The starting design was a nanobody modelled against a phosphoribosylaminoimidazole carboxylase C-terminal domain-containing protein.

Target: MINILGPEGFEGPYAVEGIKAAMKVPGVTLYIYGKHSSKPRRKLGHVTATGRTVSEAVLRATKAKKAIKLIPSATGGNV

Starting design: QVQLQESGGGLVQAGGSLRLSCAASGTISSDDPMGWYRQAPGKERELVAGINLGRSTVYADSVKGRFTISRDNAKNTVYLQMNSLKPEDTAVYYCAVHRSGDSLGVGDIRYWGQGTQVTVSS

Predicted starting complex, target first:
């Protein structure tokens, strides 16, 4: 499990981008918490993955998490 | 042209289960995720779950452990198994296909199903 955390230097409403790209990684499940606003280090979601080994699962989860971007948005918490 | 037909909605008591189905016709073999969204009265439409052709998934945290999305690629049909239903799950549930963009954002969806009502009584 890899947390999706609020980025440094930003507070306020946000949107989650990169979900489609993250899903292209095999065996990935994303959870999006739907909170209204971001703060640095706030937990906003997490990524899990499966694989034939623990190492493969970690690589897949890491690759998927890297595709996720948190972007300022007036609507907040939406995907 | 894509047509989406939802089914499986209804009235259920809290703690109960429902299974939604969404059959897609017209546009097949899309790499774009198919998903379920819901809209309760007075609220914005929100993502519930999504699944792509390779069966990677996304869920809203509010349904984690209770809802499971799946698909039958031969039938181009997506299912949402809804267990341990709560009154807060009451909404119109919409099926959608994501054709563009890098998010599953509501604003980029051109084709919605007509919606199926799910009502959970306490």
């Amino acid at each position: 499990m890899i947390n999706i955390l609020g980025p440094e230097g930003f507070e306020g409403p946000y949107a989650v981008e990169g979900i489609k790209a993250a899903m292209k990684v095999p065996g990935v499940t994303l959870y999006i918490y739907g909170k209204h606003s971001s703060k640095p280090r706030r937990k906003l979601g997490h990524v899990t993955a499966t694989g034939r080994t623990v190492s493969e699962a970690v690589l897949r989860a890491t690759k998927a998490k890297k595709a996720i971007k948190l972007i300022p948005s007036a609507t907040g918490g939406n995907v | 042209q894509v047509q989406l037909q939802e089914s499986g909605g209804g009235l259920v008591q809290a703690g109960g289960s429902l299974r939604l189905s969404c059959a897609a016709s017209g546009t097949i073999s899309s790499d774009d995720p198919m998903g379920w969204y819901r809209q309760a009265p007075g609220k914005e439409r929100e993502l519930v779950a999504g699944i792509n052709l390779g069966r990677s998934t996304v869920y809203a945290d509010s349904v984690k452990g209770r809802f499971t999305i799946s698909r039958d690629n031969a039938k181009n049909t997506v299912y949402l198994q809804m267990n341990s239903l709560k009154p807060e799950d009451t909404a119109v549930y919409y099926c959608a296909v994501h054709r563009s963009g890098d998010s599953l954002g509501v604003g980029d969806i051109r084709y919605w199903g007509q919606g199926t009502q799910v009502t959970v009584s306490s």

Residues are numbered sequentially along each chain, not by an antibody scheme. All structures and outcomes here were computed, not measured in an assay.

The binder's CDR2 lay along a target strand, with Thr57, Tyr59 and neighbouring framework residue Asp61 making backbone hydrogen bonds between target Val28 and Ile32. Binder Asn52, Ser56 and Val58 gathered around Met23 of a target helix. In CDR1, Asp32 formed a salt bridge with target Lys20. CDR3 reached the start of that helix and the target's terminal Val79.

## Design 1: Pro33Ile and Arg110Thr

With Pro33Ile in CDR1 and Arg110Thr in CDR3, the nanobody was predicted to bind more tightly. Ile33 packed against target Lys20 and Met23 as proline had, while neither residue at 110 made steady contact. Binder Asp32 lost its salt bridge, but Asp31 formed one with target Lys24, and both Asp31 and His98 gained hydrogen bonds to target Lys20. Removing proline may have let CDR1 settle differently, although the mutations were not separated. This became the working design.

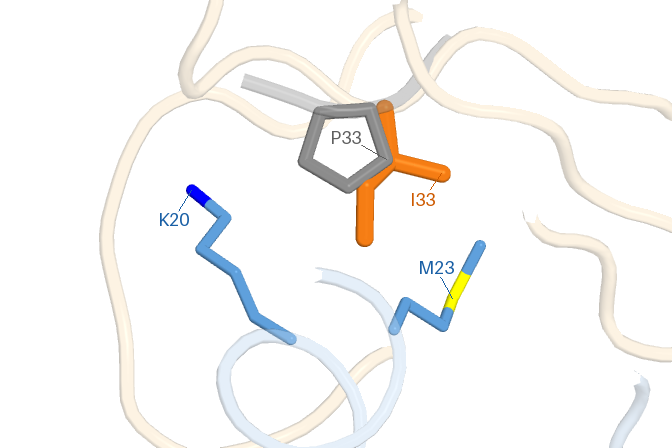
Pro33Ile beside target Lys20 and Met23, with the old side chain gray, the new one orange and target residues blue. Here and below, any dashes link polar atoms that lie close in one sampled model; only those that persist from model to model count as bonds in the text.

## Design 2: Asn52Val and Gly105Ile

Asn52Val in CDR2, combined with Gly105Ile in CDR3, underperformed the working design in silico. Valine rested against target Met23 but could not replace asparagine's hydrogen bond to its backbone. Ile105 only grazed target Val79, losing glycine's backbone bond, and binder Leu104 lost its contact there too. Either exchange could have been costly.

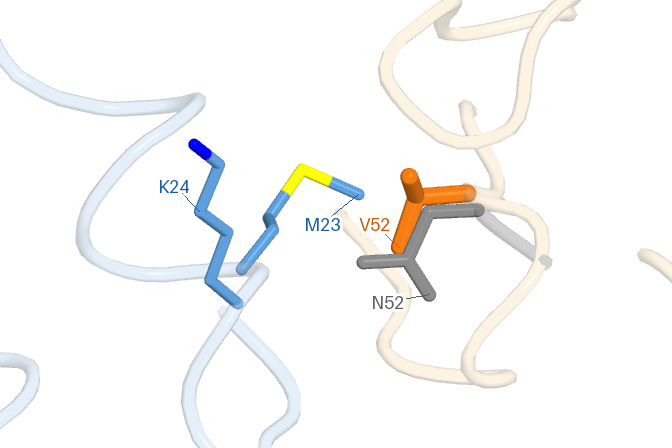
Asn52Val with target Met23 and Lys24.

## Design 3: Ile33Gln and Leu104Gln

Ile33Gln and Leu104Gln together gave what was expected to be a much weaker binder. The model could not place it reliably, leaving its contacts unknown. Ile33 had covered target Lys20 and Met23, and Leu104 target Ile19 and Val79, so polar amides plausibly suited one or both of these greasy surfaces poorly.

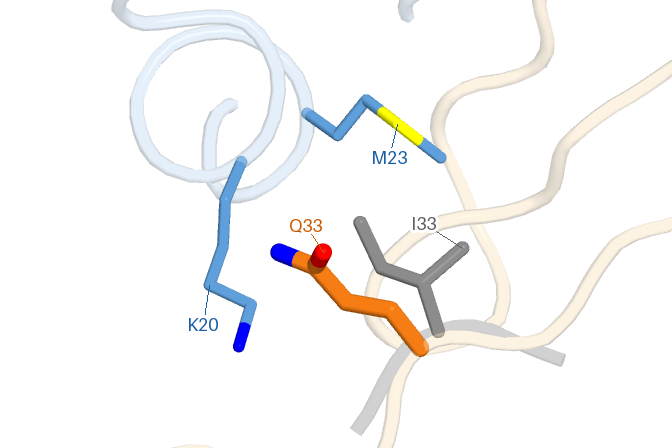
Ile33Gln, laid onto the earlier design's pose, with target Lys20 and Met23.

## Design 4: Tyr59Pro

The CDR2 mutation Tyr59Pro was predicted to weaken binding. Proline still touched target Thr29 and Tyr31, but the backbone bonds to target Leu30 and Ile32 disappeared, and binder Asp61 and Lys64 lost their holds on target Ile32 and His46. Proline has no amide hydrogen to donate, which probably disrupted the strand pairing.

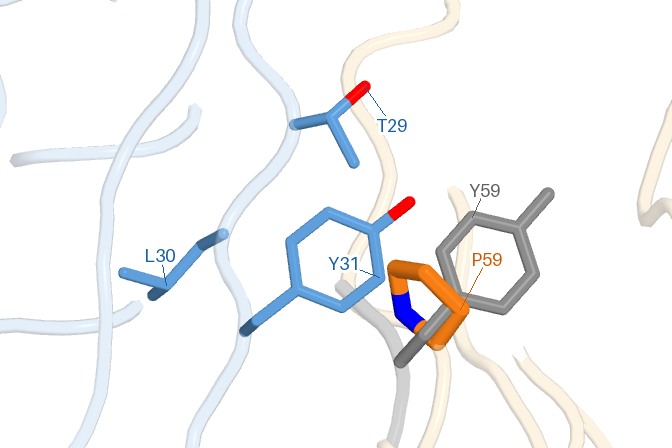
Tyr59Pro with target Thr29, Leu30 and Tyr31.

## Design 5: Arg55Gly

Arg55Gly, also in CDR2, left predicted binding about the same. Neither residue made lasting contact with the target, suggesting that the arginine contributed little. The mutation was not carried forward.

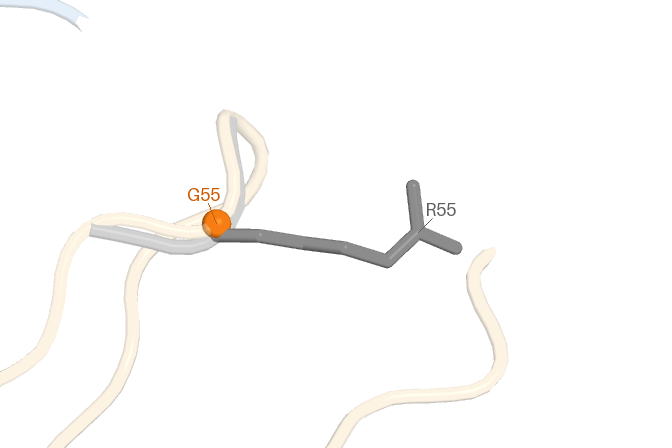
Arg55Gly, with no target residue close enough to be drawn.

## Design 6: Ile33Pro and Val58Ile

Pairing the reversion Ile33Pro with Val58Ile produced a design that underperformed in silico. Ile58 reached target Ile19 and Ile32 as well as Met23 and Leu30. Pro33, however, kept only target Lys20 and lost Met23, and the bond from binder His98 to target Lys20 vanished. The broader hydrophobic contact at 58 evidently brought no net benefit in this combination.

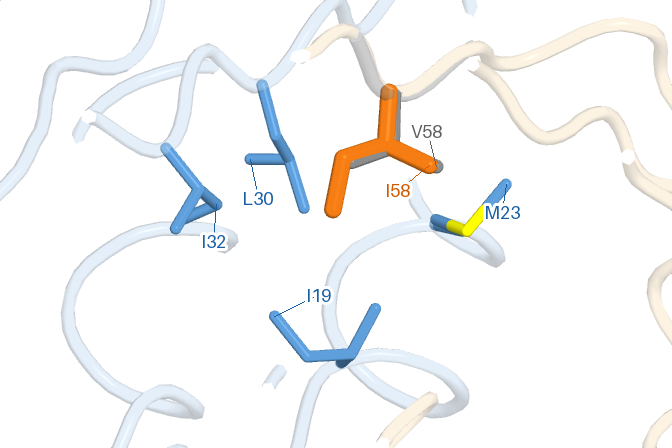
Val58Ile among target Ile19, Met23, Leu30 and Ile32.

## Design 7: Gly50Ala and Asn52Asp

The nanobody carrying Gly50Ala and Asn52Asp in CDR2 was predicted to bind far more weakly. Alanine, like glycine, scarcely reached target Met23. Asp52 leaned on that residue without bonding to its backbone, and binder His98 again lost its bond to target Lys20. Aspartate has asparagine's shape but normally cannot donate a side-chain hydrogen bond, a plausible liability beside a backbone carbonyl, though the alanine may also have mattered.

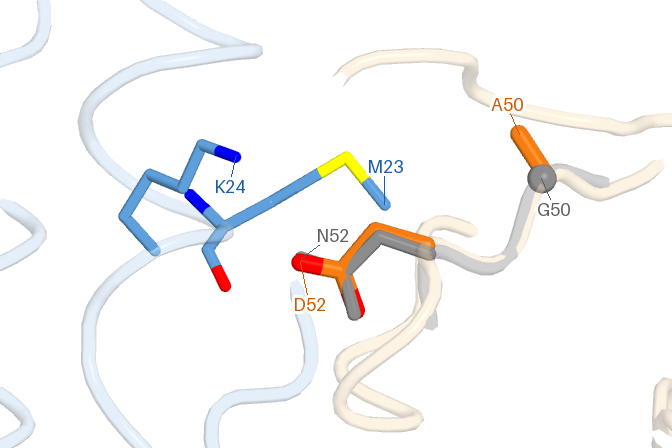
Asn52Asp and Gly50Ala with target Met23 and Lys24.

## Design 8: Val58Met and Ser103Asp

A much weaker binder was expected from Val58Met with the CDR3 mutation Ser103Asp. Met58 spread over the same four target residues as Ile58 had. Asp103 gave up serine's bond to the backbone of target Val79 and only brushed target Ala15, Val16 and Asn78, while binder Leu104 and Gly105 also let go of Val79. A charge beside this largely nonpolar patch may have dislodged the loop, but crowding at 58 could not be excluded.

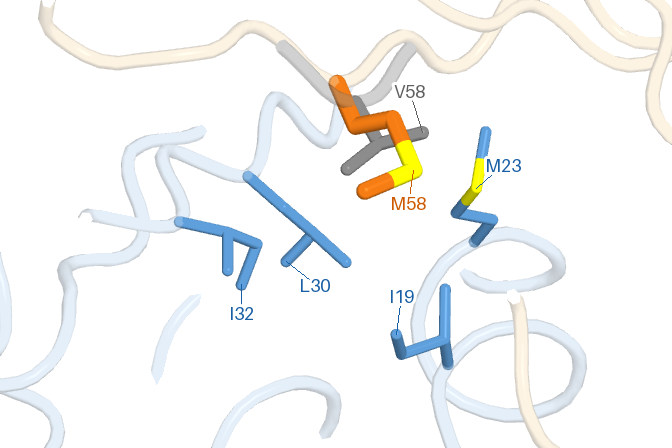
Val58Met among target Ile19, Met23, Leu30 and Ile32.

## Design 9: Asn52Gln

Asn52Gln on its own underperformed by a wide margin in silico. The longer amide bonded to the backbone of target Lys24 instead of Met23, and the bond between binder His98 and target Lys20 was lost. Valine, aspartate and glutamine had all missed the Met23 bond, suggesting that the site required both asparagine's donor group and its reach.

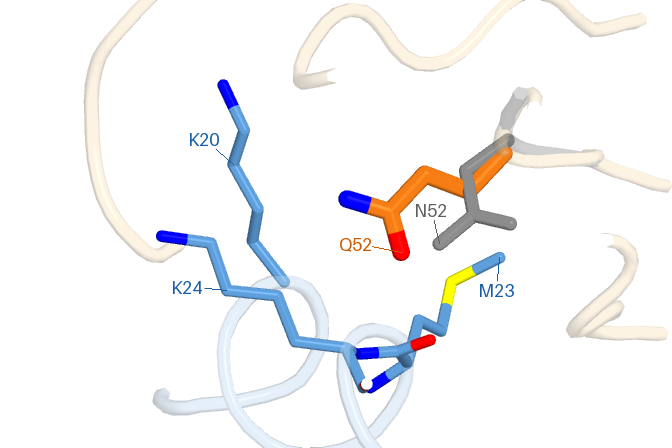
Asn52Gln with target Lys20, Met23 and Lys24.

## Design 10: Ser100Val and Leu104Met

Two CDR3 mutations, Ser100Val and Leu104Met, were together predicted to loosen binding. Position 100 stayed at the fringe of target Lys20, and methionine retained leucine's contacts with target Ile19 and Val79. The losses lay nearby, in hydrogen bonds from binder His98 to target Lys20 and from binder Ser103 to target Val79, hinting at a shifted loop.

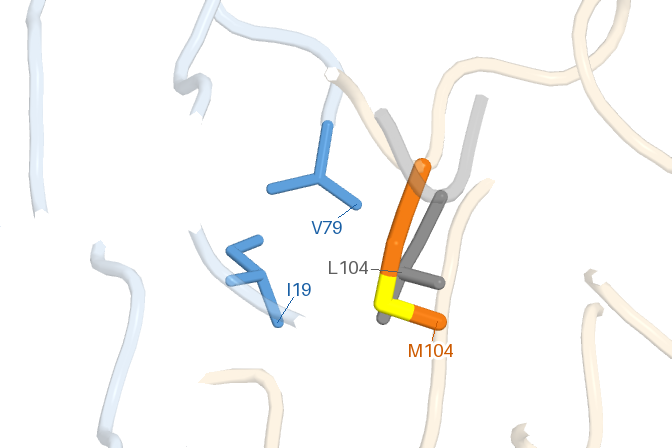
Leu104Met with target Ile19 and Val79.

## Design 11: Ile33Met and Ser103Pro

Ile33Met with Ser103Pro was expected to make a far weaker binder. Met33 held target Met23 but not Lys20. Pro103 lay against target Ile19 and Lys20 instead of bonding to Val79, and binder Leu104 picked up target Val16 and Ile32. Binder His98 left target Lys20, and binder Leu47 left target Val79. CDR3 appeared to have rearranged, perhaps because proline constrained its backbone.

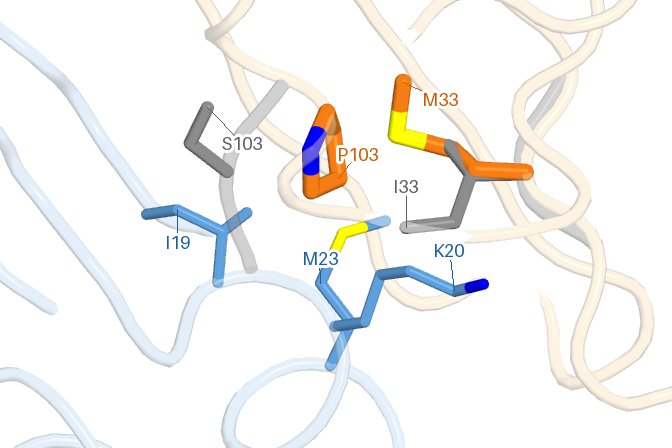
Ser103Pro and Ile33Met with target Ile19, Lys20 and Met23, the old binder laid onto the new pose.

## Design 12: Gly50Ser and Leu104Val

The combination of Gly50Ser and Leu104Val underperformed in silico. Ser50 remained marginal to target Met23, and the shorter Val104 still met target Ile19 and Val79. Binder His98 lost both its bond and its packing with target Lys20, which may have outweighed relief of a like-charge approach between binder Asp102 and target Glu17. The mutated residues' own contacts did not explain the result.

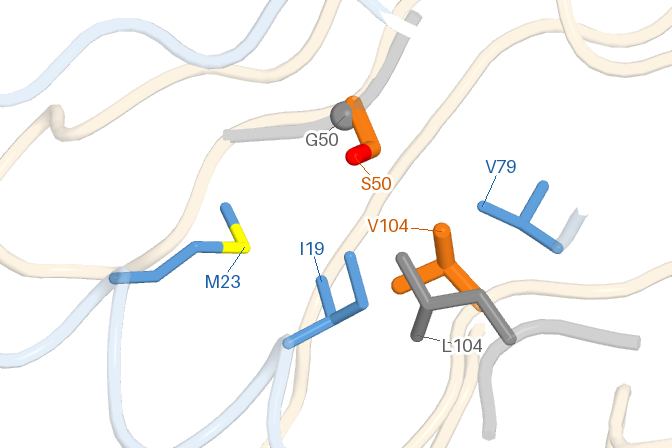
Leu104Val and Gly50Ser with target Ile19, Met23 and Val79.

## Design 13: Ser103Phe

With Ser103Phe alone, the nanobody was predicted to bind more tightly. Serine's hydrogen bond to target Val79 gave way to a ring packed against target Ala15, Val16, Glu17 and Val79. Covering this strand surface probably repaid the lost bond, something neither charged aspartate nor compact proline had done. This became the working design, now carrying Ile33, Phe103 and Thr110.

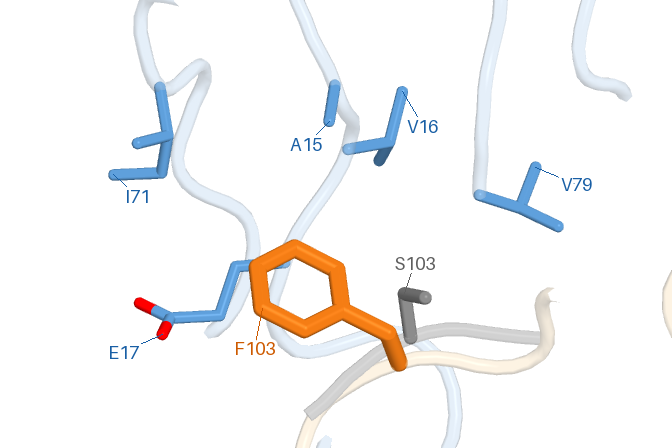
Ser103Phe with target Ala15, Val16, Glu17, Ile71 and Val79.

## Design 14: Gly105Phe

Gly105Phe was expected to be a weaker binder than the new working design. Its ring touched target Ala15, Asn78 and Val79, but glycine's backbone bond to Val79 was lost, as was binder Phe103's contact with that residue. Isoleucine had forfeited the same bond, so a bulky side chain here seemed to obstruct close backbone approach.

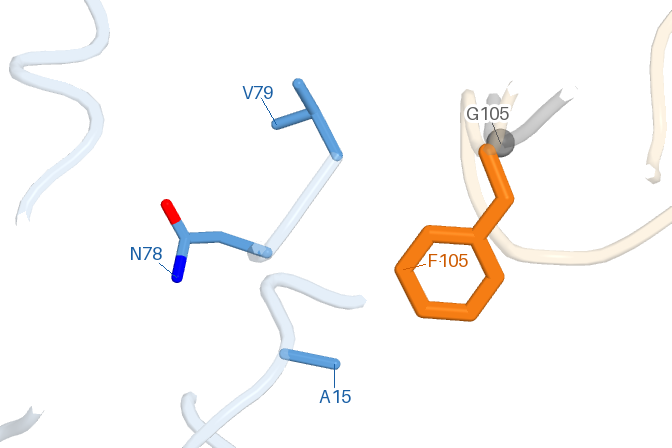
Gly105Phe with target Ala15, Asn78 and Val79.

## Design 15: His98Gln and Asp102Tyr

Predicted binding was far weaker after the CDR3 mutations His98Gln and Asp102Tyr. Tyrosine removed the like-charge pairing with target Glu17 while keeping the packing there and the backbone bond to target Gly18. Gln98, however, hardly reached target Lys20, which histidine had both bonded and covered. Binder Phe103 traded target Val79 for Ile71, and binder Val58 lost a contact with target Ile19. Losing histidine was a plausible cause, but it was not tested separately.

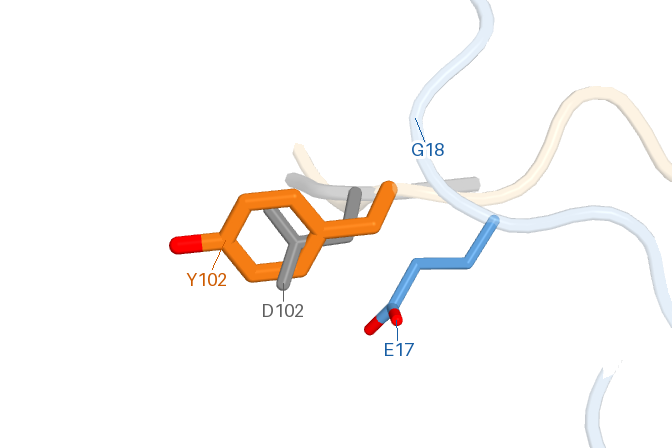
Asp102Tyr with target Glu17 and Gly18.

## Design 16: Ser56Val and Tyr59Trp

Ser56Val and Tyr59Trp, both in CDR2, together underperformed severely in silico. No dependable binding arrangement emerged. Valine lacked the hydroxyl with which Ser56 had bonded to the backbones of target Met23, Val25 and Val28, and tryptophan may have been too large for tyrosine's seat on target Thr29 and Tyr31.

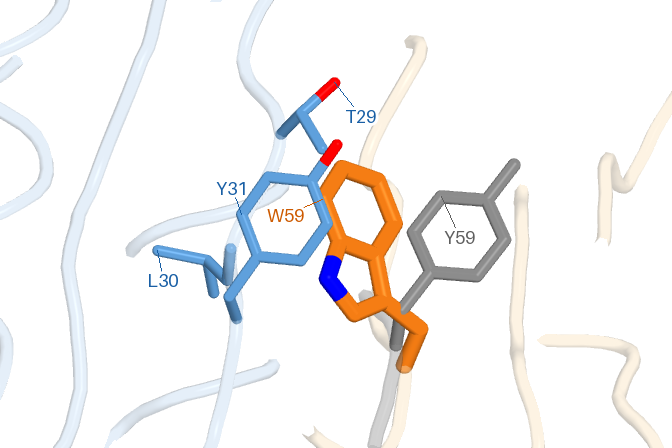
Tyr59Trp, laid onto the earlier design's pose, with target Thr29, Leu30 and Tyr31.

## Design 17: Ser56Leu

The single mutation Ser56Leu was predicted to bind much more weakly, again without a trustworthy placement. Serine had fitted where the target helix turns toward the strand. Like valine, leucine added bulk and removed the hydroxyl, so this niche probably needed a small hydrogen-bonding side chain.

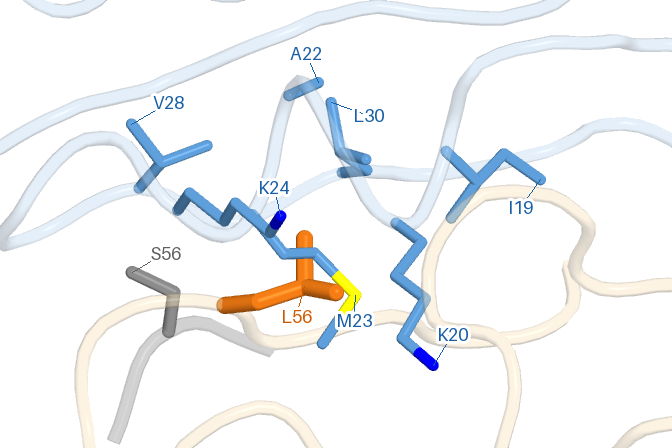
Ser56Leu, laid onto the earlier design's pose, with nearby target residues including Met23, Lys24 and Val28.

## What the target wanted

The best design overall was Design 13, carrying Pro33Ile, Ser103Phe and Arg110Thr. It had a confidently modelled interface and was predicted to bind far more tightly than the starting design.

Final design: QVQLQESGGGLVQAGGSLRLSCAASGTISSDDIMGWYRQAPGKERELVAGINLGRSTVYADSVKGRFTISRDNAKNTVYLQMNSLKPEDTAVYYCAVHRSGDFLGVGDITYWGQGTQVTVSS

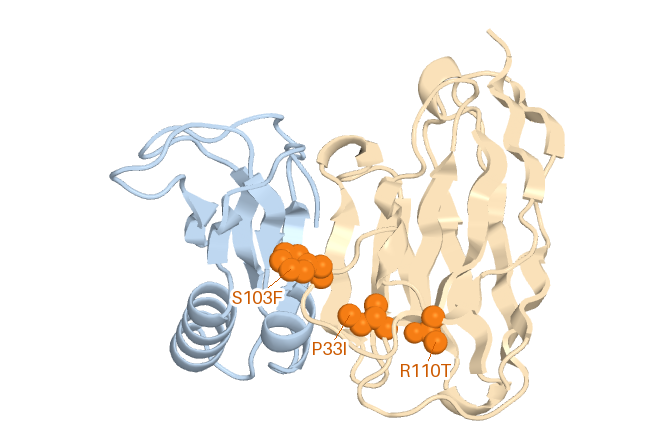
The whole final complex, with the target pale blue, the binder pale orange and side chains that differ from the start as orange spheres.

The predictions favored a binder whose residues 57 to 61 paired with the target's Val28 to Ile32 strand, with Ser56 and Asn52 supplying short polar side chains to the backbone around target Met23. In CDR3 they favored aromatic Phe103 over target Ala15 to Glu17, and Gly105 beside target Val79. Paired mutations gave less certain support to hydrophobic Ile33, Val58 and Leu104, and to His98 against target Lys20. Binder positions 55 and 110 made no steady contact.

The changes to avoid, by these predictions, were proline at binder position 59, hydrophobic bulk at 56, a longer or non-donating side chain at 52, and large residues at 105. Extra packing was favored at 103, but generally not where it displaced the hydrogen bonds that held the binder to the target's backbone.